User: I want to understand what makes a nanobody design better against alkaline shock protein 23 from an Erysipelotrichia bacterium. Here are the sequences.
Target: METKSKTKTKPITSNEKKSDKPLTIKPVTIKELIAAIGKIALSCYGVTKLQSKHLYELNKKNMNLDDSIEVSYRPDKTYNFRVYISIAPQLKLTEVLSEVQKRIKYEIEMAYKIKIRKIDVYAQNIE
Starting nanobody: EVQLVESGGGLVQPGGSLRLSCAASGGDFSLGSIGWFRQAPGKEREFVAAIRQSLGKIAYADSVKGRFTISADNSKNTAYLQMNSLKPEDTAVYYCAKENSPNGLDWGQGTLVTVSS

Computed backbone of the complex, before any changes:
């Protein structure tokens, strides 16, 4: 008998549960959220790569997904996200940023059943 | 904008310990990084320690590794710097800094640490 929880990112509502087997669902982790947000952001039109800067990253490159996306879980059980991206030239910044924000909100809330309070998207570079 | 208030500085003998606190208000304490810098008389401000809040990644300057420990309590919007095995060269004004946006740091007013026999 399998006791492992399924960790699929697909919405569970579209996949009818097996008869009579209870399913235990683990809370999403910060690391899982960072990975999912990064994939969504990189899939958006006009986004070329992820970037970030933090006060302790003196001479290090900021090209890692873990360094470009920040997740805060609040006492009221909602989430704040901060995402740093580079954008292709000759695009309208506000349209690119708005689309990234909208897709993250929609897809993450659908996939993980969490409540997002705020998503800040920063364009760090144009390339 | 984030307001930061440091406390816990003072006079201590070499080999002693102090614990600094940095209470933050405003902004989202749990995003970005929070950390400590110090400035000794006649010297440039230098990095001491920081926490990247989202994943709890911690960095220390080489000169303090193994002696200083940074921590944060997000329920109190407060960061701490535990300073052990203090040396005269640790004498400085210690500043708390909070990264609130990609373009800037918010700074406290500083707390003086003097390590002297």
């Amino acid at each position: 008998m399998e006791t492992k929880s399924k960790t699929k990112t697909k919405p569970i509502t579209s996949n009818e549960k097996k008869s009579d087997k209870p399913l235990t669902i683990k809370p999403v982790t910060i690391k899982e959220l960072i990975a999912a947000i990064g994939k969504i952001a990189l899939s958006c039109y006009g986004v070329t790569k992820l970037q970030s800067k933090h006060l302790y990253e003196l001479n290090k490159k900021n090209m890692n997904l873990d360094d470009s996306i920040e997740v805060s879980y609040r006492p009221d059980k909602t989430y704040n996200f901060r995402v740093y991206i580079s954008i292709a030239p000759q695009l309208k910044l506000t349209e690119v940023l708005s689309e990234v924000q909208k897709r993250i909100k929609y897809e993450i809330e659908m996939a993980y059943k969490i409540k997002i309070r705020k998503i800040d998207v920063y364009a760090q570079n144009i390339e | 904008e984030v307001q930061l208030v440091e406390s816990g500085g003072g006079l201590v003998q070499p080999g002693g310990s102090l614990r600094l606190s940095c209470a933050a208000s405003g902004g989202d304490f749990s995003l970005g990084s929070i950390g400590w810098f110090r400035q000794a008389p006649g010297k440039e401000r230098e990095f001491v320690a920081a926490i990247r809040q989202s994943l709890g990644k911690i960095a220390y300057a080489d000169s303090v590794k193994g002696r200083f420990t940074i921590s944060a309590d997000n329920s109190k919007n407060t960061a701490y710097l535990q300073m052990n095995s203090l040396k005269p060269e640790d004498t400085a004004v210690y500043y708390c800094a909070k990264e609130n946006s990609p373009n800037g740091l918010d700074w406290g007013q500083g707390t003086l640490v003097t390590v002297s026999s």
How does the starting design sit?

Reply: It uses all three of its loops. In CDR1, binder Leu31 rests against target Glu70, Ser72 and Arg82, the Gly32 backbone hydrogen-bonds to target Glu70, and Asp28 hydrogen-bonds to target Ser72 and Asn80. In CDR2, binder Arg52 and Lys57 form salt bridges with target Asp67, Leu55 touches target Ile34 and Asp66, and Ser54 meets target Glu70 and Val71. In CDR3, binder Pro102 covers target Tyr122, while Glu99 lies near target Glu70, a like charge. Structures and binding changes alike are computed, not measured: each change reflects how a structure prediction model scores that variant's interface.

User: Start with L31Y + R52Y + L55W + K57W. What happens when aromatics replace these CDR1 and CDR2 residues?

Reply: The variant is predicted to diminish binding greatly, so the starting design remains the best design so far. Before the change, binder Arg52 and Lys57 pair with target Asp67, and Leu31 and Leu55 supply nonpolar contact. Afterwards the model offers no dependable placement, so no new contacts can be read. One likely factor is charge: two positive side chains facing an acidic residue are gone. The four replacements came together, so none can be blamed alone.

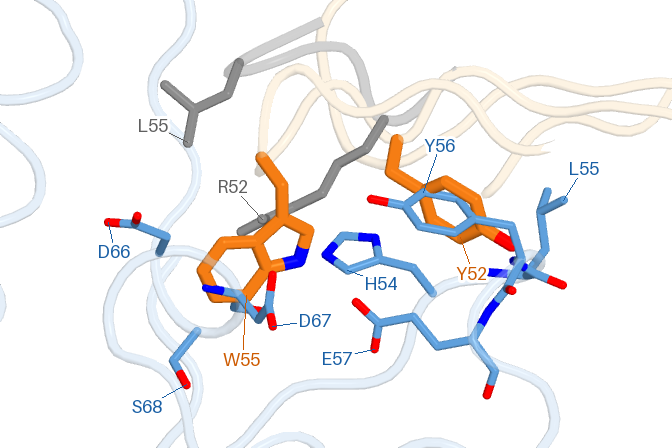
R52Y and L55W in close-up, with the old side chains gray, the new ones orange and target residues including His54, Asp66 and Asp67 blue. Here and below, any dashes link polar atoms that lie close in one sampled model; the text follows the consensus of the predictions, so the two can differ.

User: Now a single replacement in CDR1, G32N. How does it fare?

Reply: It is a far poorer predicted binder, and the best design so far is unchanged. Binder Gly32 has no side chain and hydrogen-bonds through its backbone to target Glu70. With Asn32 the predicted pose is no longer reliable. Asparagine is larger, and the likely problem is that this close-fitting spot has little room for a side chain.

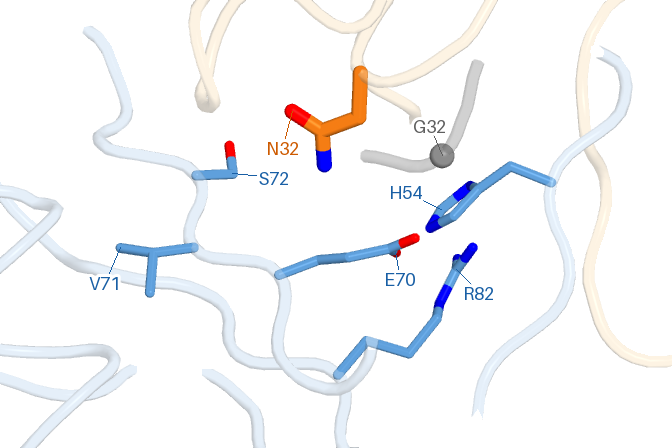
G32N in close-up, beside target residues including Glu70, Ser72 and Arg82.

User: What about S30G + L31A + A50L + N100M, which touches all three loops?

Reply: This variant is predicted to weaken binding by a large margin and is not carried forward. Binder Leu31 had been lying against target Glu70, Ser72 and Arg82, and Ala50 against target Leu55; Ser30 made only slight contact, and Asn100 no steady one. The model cannot settle the new interface. Shrinking Leu31 to alanine removes nonpolar surface, which may contribute, but this group of replacements can't show which one matters.

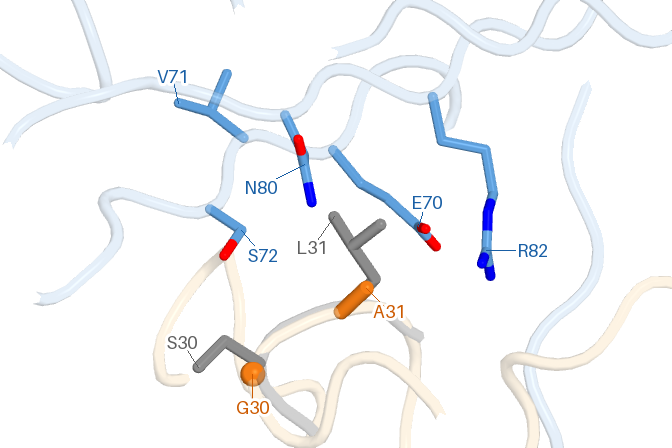
S30G and L31A in close-up, near target residues including Glu70, Ser72 and Arg82.

User: Try CDR2 alone: L55F. Does a larger nonpolar side chain suit that position?

Reply: It is predicted to diminish binding, though not drastically, so Leu55 stays. Binder Leu55 touches target Ile34 and Asp66; Phe55 keeps target Ile34 but meets Asp67 instead. Binder Asp28 also gains a salt bridge with target Arg74, which doesn't rescue the result. A plausible reason is that a bulky aromatic ring gains little beside charged aspartates.

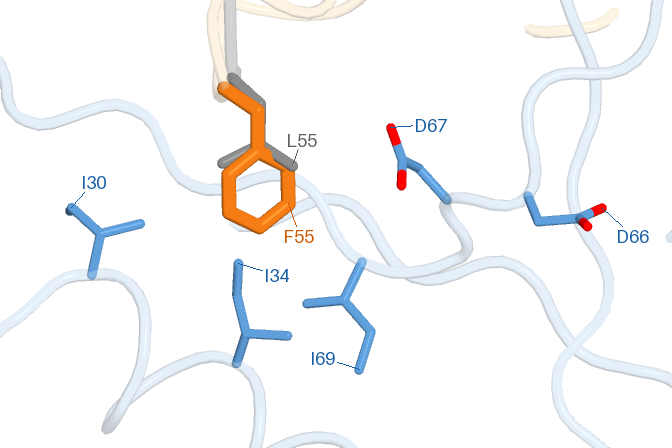
L55F in close-up, with target residues including Ile34, Asp66 and Asp67.

User: Next is S30I + R52K + K57R + E99A. Where does that land?

Reply: This one is a better predicted binder, and all four replacements carry forward into the new best design so far. Binder Ile30 now rests on target Ser72. Lys52 trades Arg52's salt bridge with target Asp67 for one with target Glu70, while hydrogen-bonding to the backbone of target Asp66 and Asp67. Arg57 keeps the salt bridge with target Asp67 and adds closer contact. Ala99 leaves only a light touch on target Arg82, but it removes the negative charge near target Glu70, which probably helps. The gain belongs to the set, not to any one member.

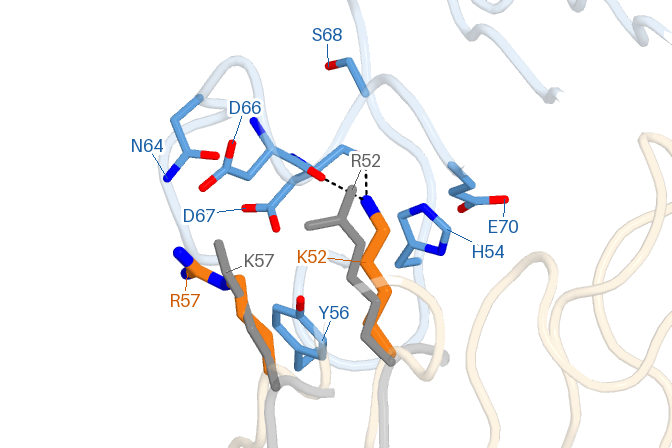
R52K and K57R in close-up, facing target residues including Asp66, Asp67 and Glu70.

User: From that design, consider L31V + I34M + K52Q + L55E. What does the model say?

Reply: Binding is predicted to drop sharply, and the best design so far holds. Binder Lys52 had its salt bridge with target Glu70, Leu31 its nonpolar contact, and Leu55 touched target Ile30, Ile34 and Asp66. None of these can be traced in the variant, whose pose is uncertain. Charge offers a likely reason: Gln52 gives up a positive charge, and Glu55 brings a negative one towards target aspartates. The separate effects remain unknown.

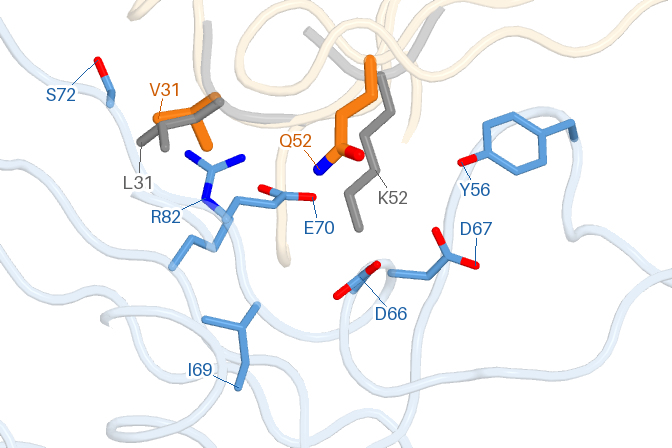
L31V and K52Q in close-up, near target residues including Asp67, Glu70 and Arg82.

User: And G32A + K52P + S54R + P102R?

Reply: It is a much poorer predicted binder, so nothing carries over. The set alters the binder's Gly32 backbone contact with target Glu70, Lys52's salt bridge with the same residue, Ser54's contacts with target Glu70 and Val71, and Pro102's cover over target Tyr122. No trustworthy pose replaces them. Proline cannot supply the charge that Lys52 brings, a probable part of the loss, though the four effects can't be separated.

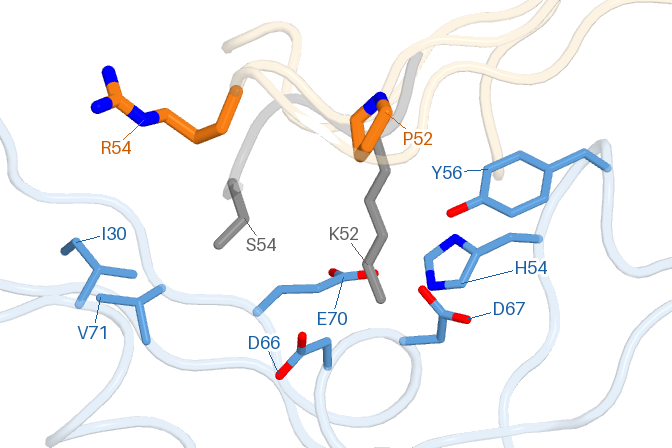
K52P and S54R in close-up, with target residues including Asp67, Glu70 and Val71.

User: Take L31A by itself, then. How much rests on that leucine?

Reply: A great deal, according to the model: the variant is predicted to diminish binding severely, and Leu31 stays. Here the replacement stands alone, so the loss can be assigned to it. Binder Leu31 lies across target Glu70, Ser72 and Arg82; alanine is nonpolar too, but much smaller. The likely cause is lost contact area, although the variant's own pose is too uncertain to confirm it.

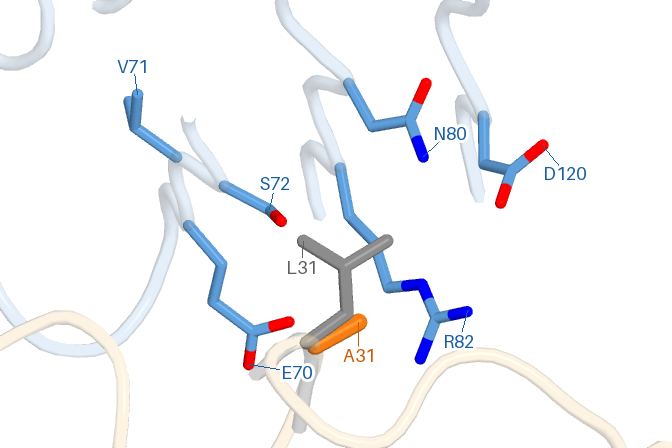
L31A in close-up, near target residues including Glu70, Ser72 and Arg82.

User: Back to CDR2 with L55N, a polar residue for a nonpolar one. What follows?

Reply: L55N is predicted to boost binding, and it becomes part of the new best design so far. Binder Leu55 had touched target Ile30, Ile34 and Asp66. Asn55 instead hydrogen-bonds to the backbone of target Asp66 and to target Asp67. There is a price: binder Ser54 loses its hydrogen bond to the backbone of target Val71, and the Asn100 backbone loses one to target Arg82. A neutral, polar side chain probably suits this aspartate-rich edge better than leucine does.

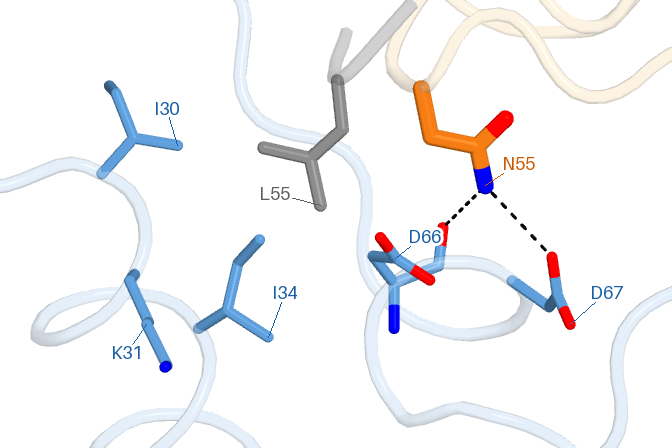
L55N in close-up, with target residues including Ile34, Asp66 and Asp67.

User: With Asn55 in place, what does D28Y + L31Y + K52D + N55S do?

Reply: The model predicts a far weaker binder, and the best design so far stands. Binder Asp28 had hydrogen bonds to target Ser72 and Asn80 plus a salt bridge with target Arg74, and Lys52 had its salt bridge with target Glu70. The variant yields no firm interface to compare. Both charge changes look unfavorable: Tyr28 loses the negative charge near target Arg74, and Asp52 puts one near target Glu70. Still, the result belongs to all four together.

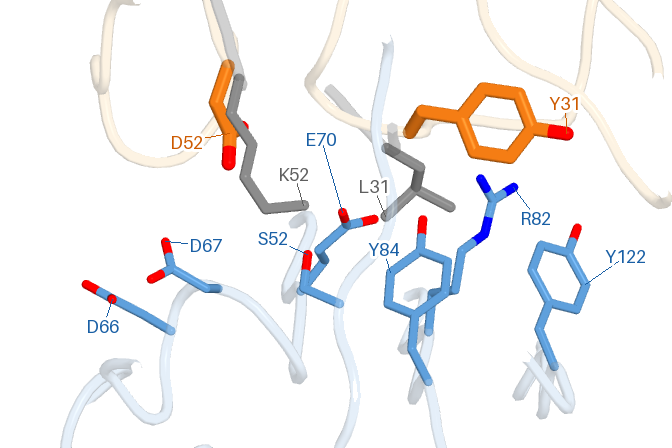
L31Y and K52D in close-up, near target residues including Asp67, Glu70 and Arg82.

User: Now S54R alone. Could a positive charge help near target Glu70?

Reply: The prediction says no: this variant is a far poorer predicted binder, and Ser54 is kept. Binder Ser54 is a small residue resting against target Glu70. Arg54 has the opposite charge to that glutamate, yet the model finds no reliable pose. Size is the likelier explanation, since arginine is much bulkier than serine.

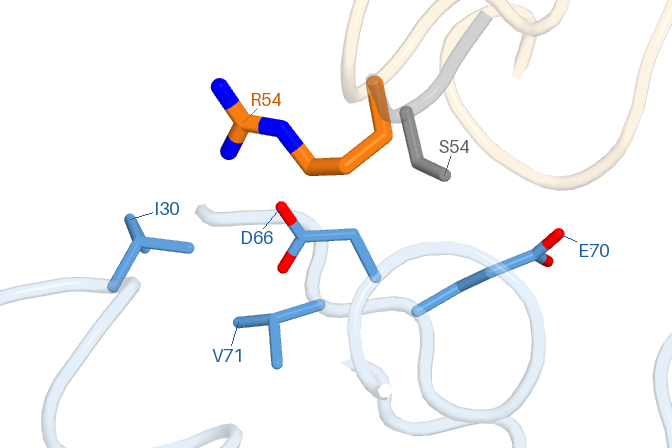
S54R in close-up, with target residues including Asp66, Glu70 and Val71.

User: What about I34M + K52N + N100R + P102D?

Reply: Predicted binding falls heavily, and the set is dropped. Binder Lys52 and Pro102 had the clear contacts, with target Asp67 and Glu70 and with target Tyr122; Ile34 and Asn100 made only marginal ones. The new arrangement can't be read with confidence. Asn52 lacks lysine's positive charge, which may account for some of the loss, but no single replacement is isolated.

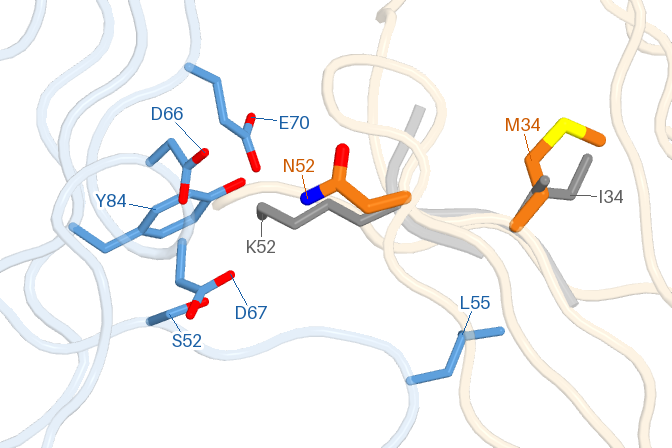
I34M and K52N in close-up, near target residues including Leu55, Asp67 and Glu70.

User: K52R keeps the positive charge. Does arginine match lysine there?

Reply: Not quite, by this prediction: K52R is a poorer predicted binder, by a plain rather than a large margin, so Lys52 stays. Binder Arg52 actually gains contacts, with salt bridges to target Asp67 and Glu70 and hydrogen bonds to target Ser52 and His54. Meanwhile, binder Asn55 loses its contacts with target Asp66, which may offset them. The contact list alone doesn't settle why the balance is negative.

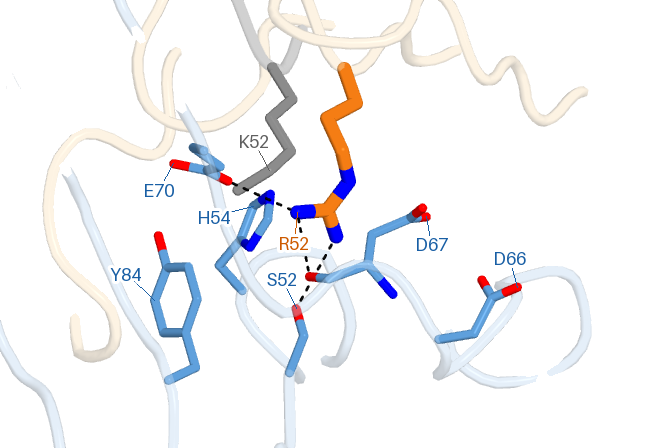
K52R in close-up, with target residues including His54, Asp67 and Glu70.

User: And L31S, a small polar residue in CDR1?

Reply: L31S is predicted to diminish binding greatly, leaving the best design so far as it was. Binder Leu31's contact with target Glu70, Ser72 and Arg82 has no dependable successor in the model. Serine is both smaller and more polar, so the loss of nonpolar bulk is the likely reason.

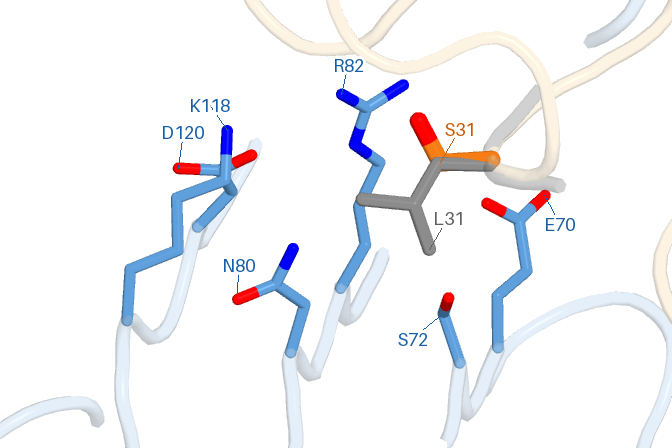
L31S in close-up, near target residues including Glu70, Ser72 and Arg82.

User: Consider R57H + A59K + A97Y + A99I.

Reply: This variant is predicted to bind far less well, and none of its replacements is kept. Binder Arg57 had salt bridges with target Asp66 and Asp67, and Ala59 lay against target Tyr56; Ala97 and Ala99 made only light contact. The predicted pose is unreliable. Histidine is usually less positively charged than arginine, which may weaken the pairing with the aspartates, but the larger side chains at the other positions could matter as well.

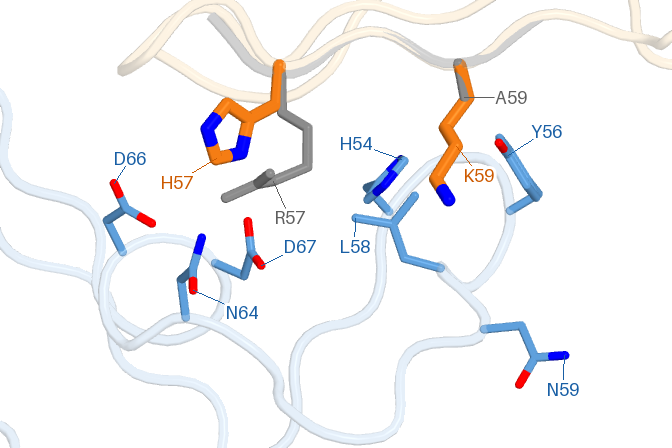
R57H and A59K in close-up, with target residues including Tyr56, Asp66 and Asp67.

User: So which design is the overall best?

Reply: It is the one carrying S30I + R52K + L55N + K57R + E99A, predicted to be a far better binder than the starting design. Whether it really binds is unknown.
Final nanobody: EVQLVESGGGLVQPGGSLRLSCAASGGDFILGSIGWFRQAPGKEREFVAAIKQSNGRIAYADSVKGRFTISADNSKNTAYLQMNSLKPEDTAVYYCAKANSPNGLDWGQGTLVTVSS

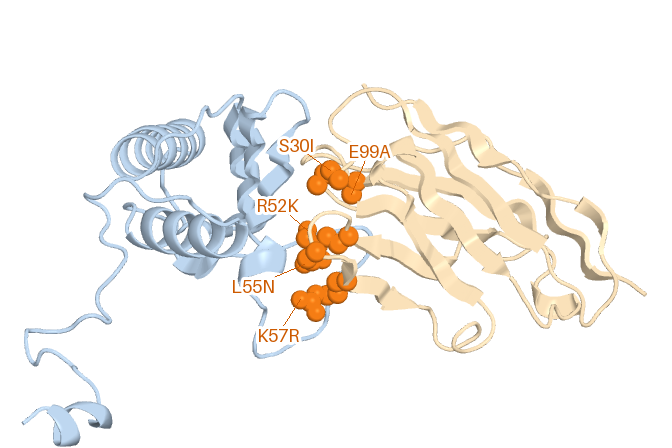
The whole final complex, with the target pale blue, the binder pale orange and the side chains that differ from the start shown as orange spheres.

User: What does this target want from a binder?

Reply: The predictions favor a nonpolar anchor, positive charge facing the acidic patch, and small residues where the fit is close. Binder Leu31 is the clearest anchor: alanine and serine each fail there alone, while tyrosine and valine fail only within sets. Gly32 is best left alone, since asparagine fails by itself. Ser54 should stay small, because arginine fails there even though target Glu70 is acidic.

Facing target Asp66, Asp67 and Glu70, the model favors lysine at position 52, with arginine a weaker second, and arginine at 57, though that one was tested only in company. Position 55 favors asparagine over leucine, and leucine over phenylalanine. Keeping negative charge away from this patch is sensible, but the evidence comes from grouped replacements. The same doubt covers keeping Asp28 near target Arg74 and Pro102 over target Tyr122. Above all, added contacts or a matching charge don't guarantee a better prediction, as K52R and S54R show.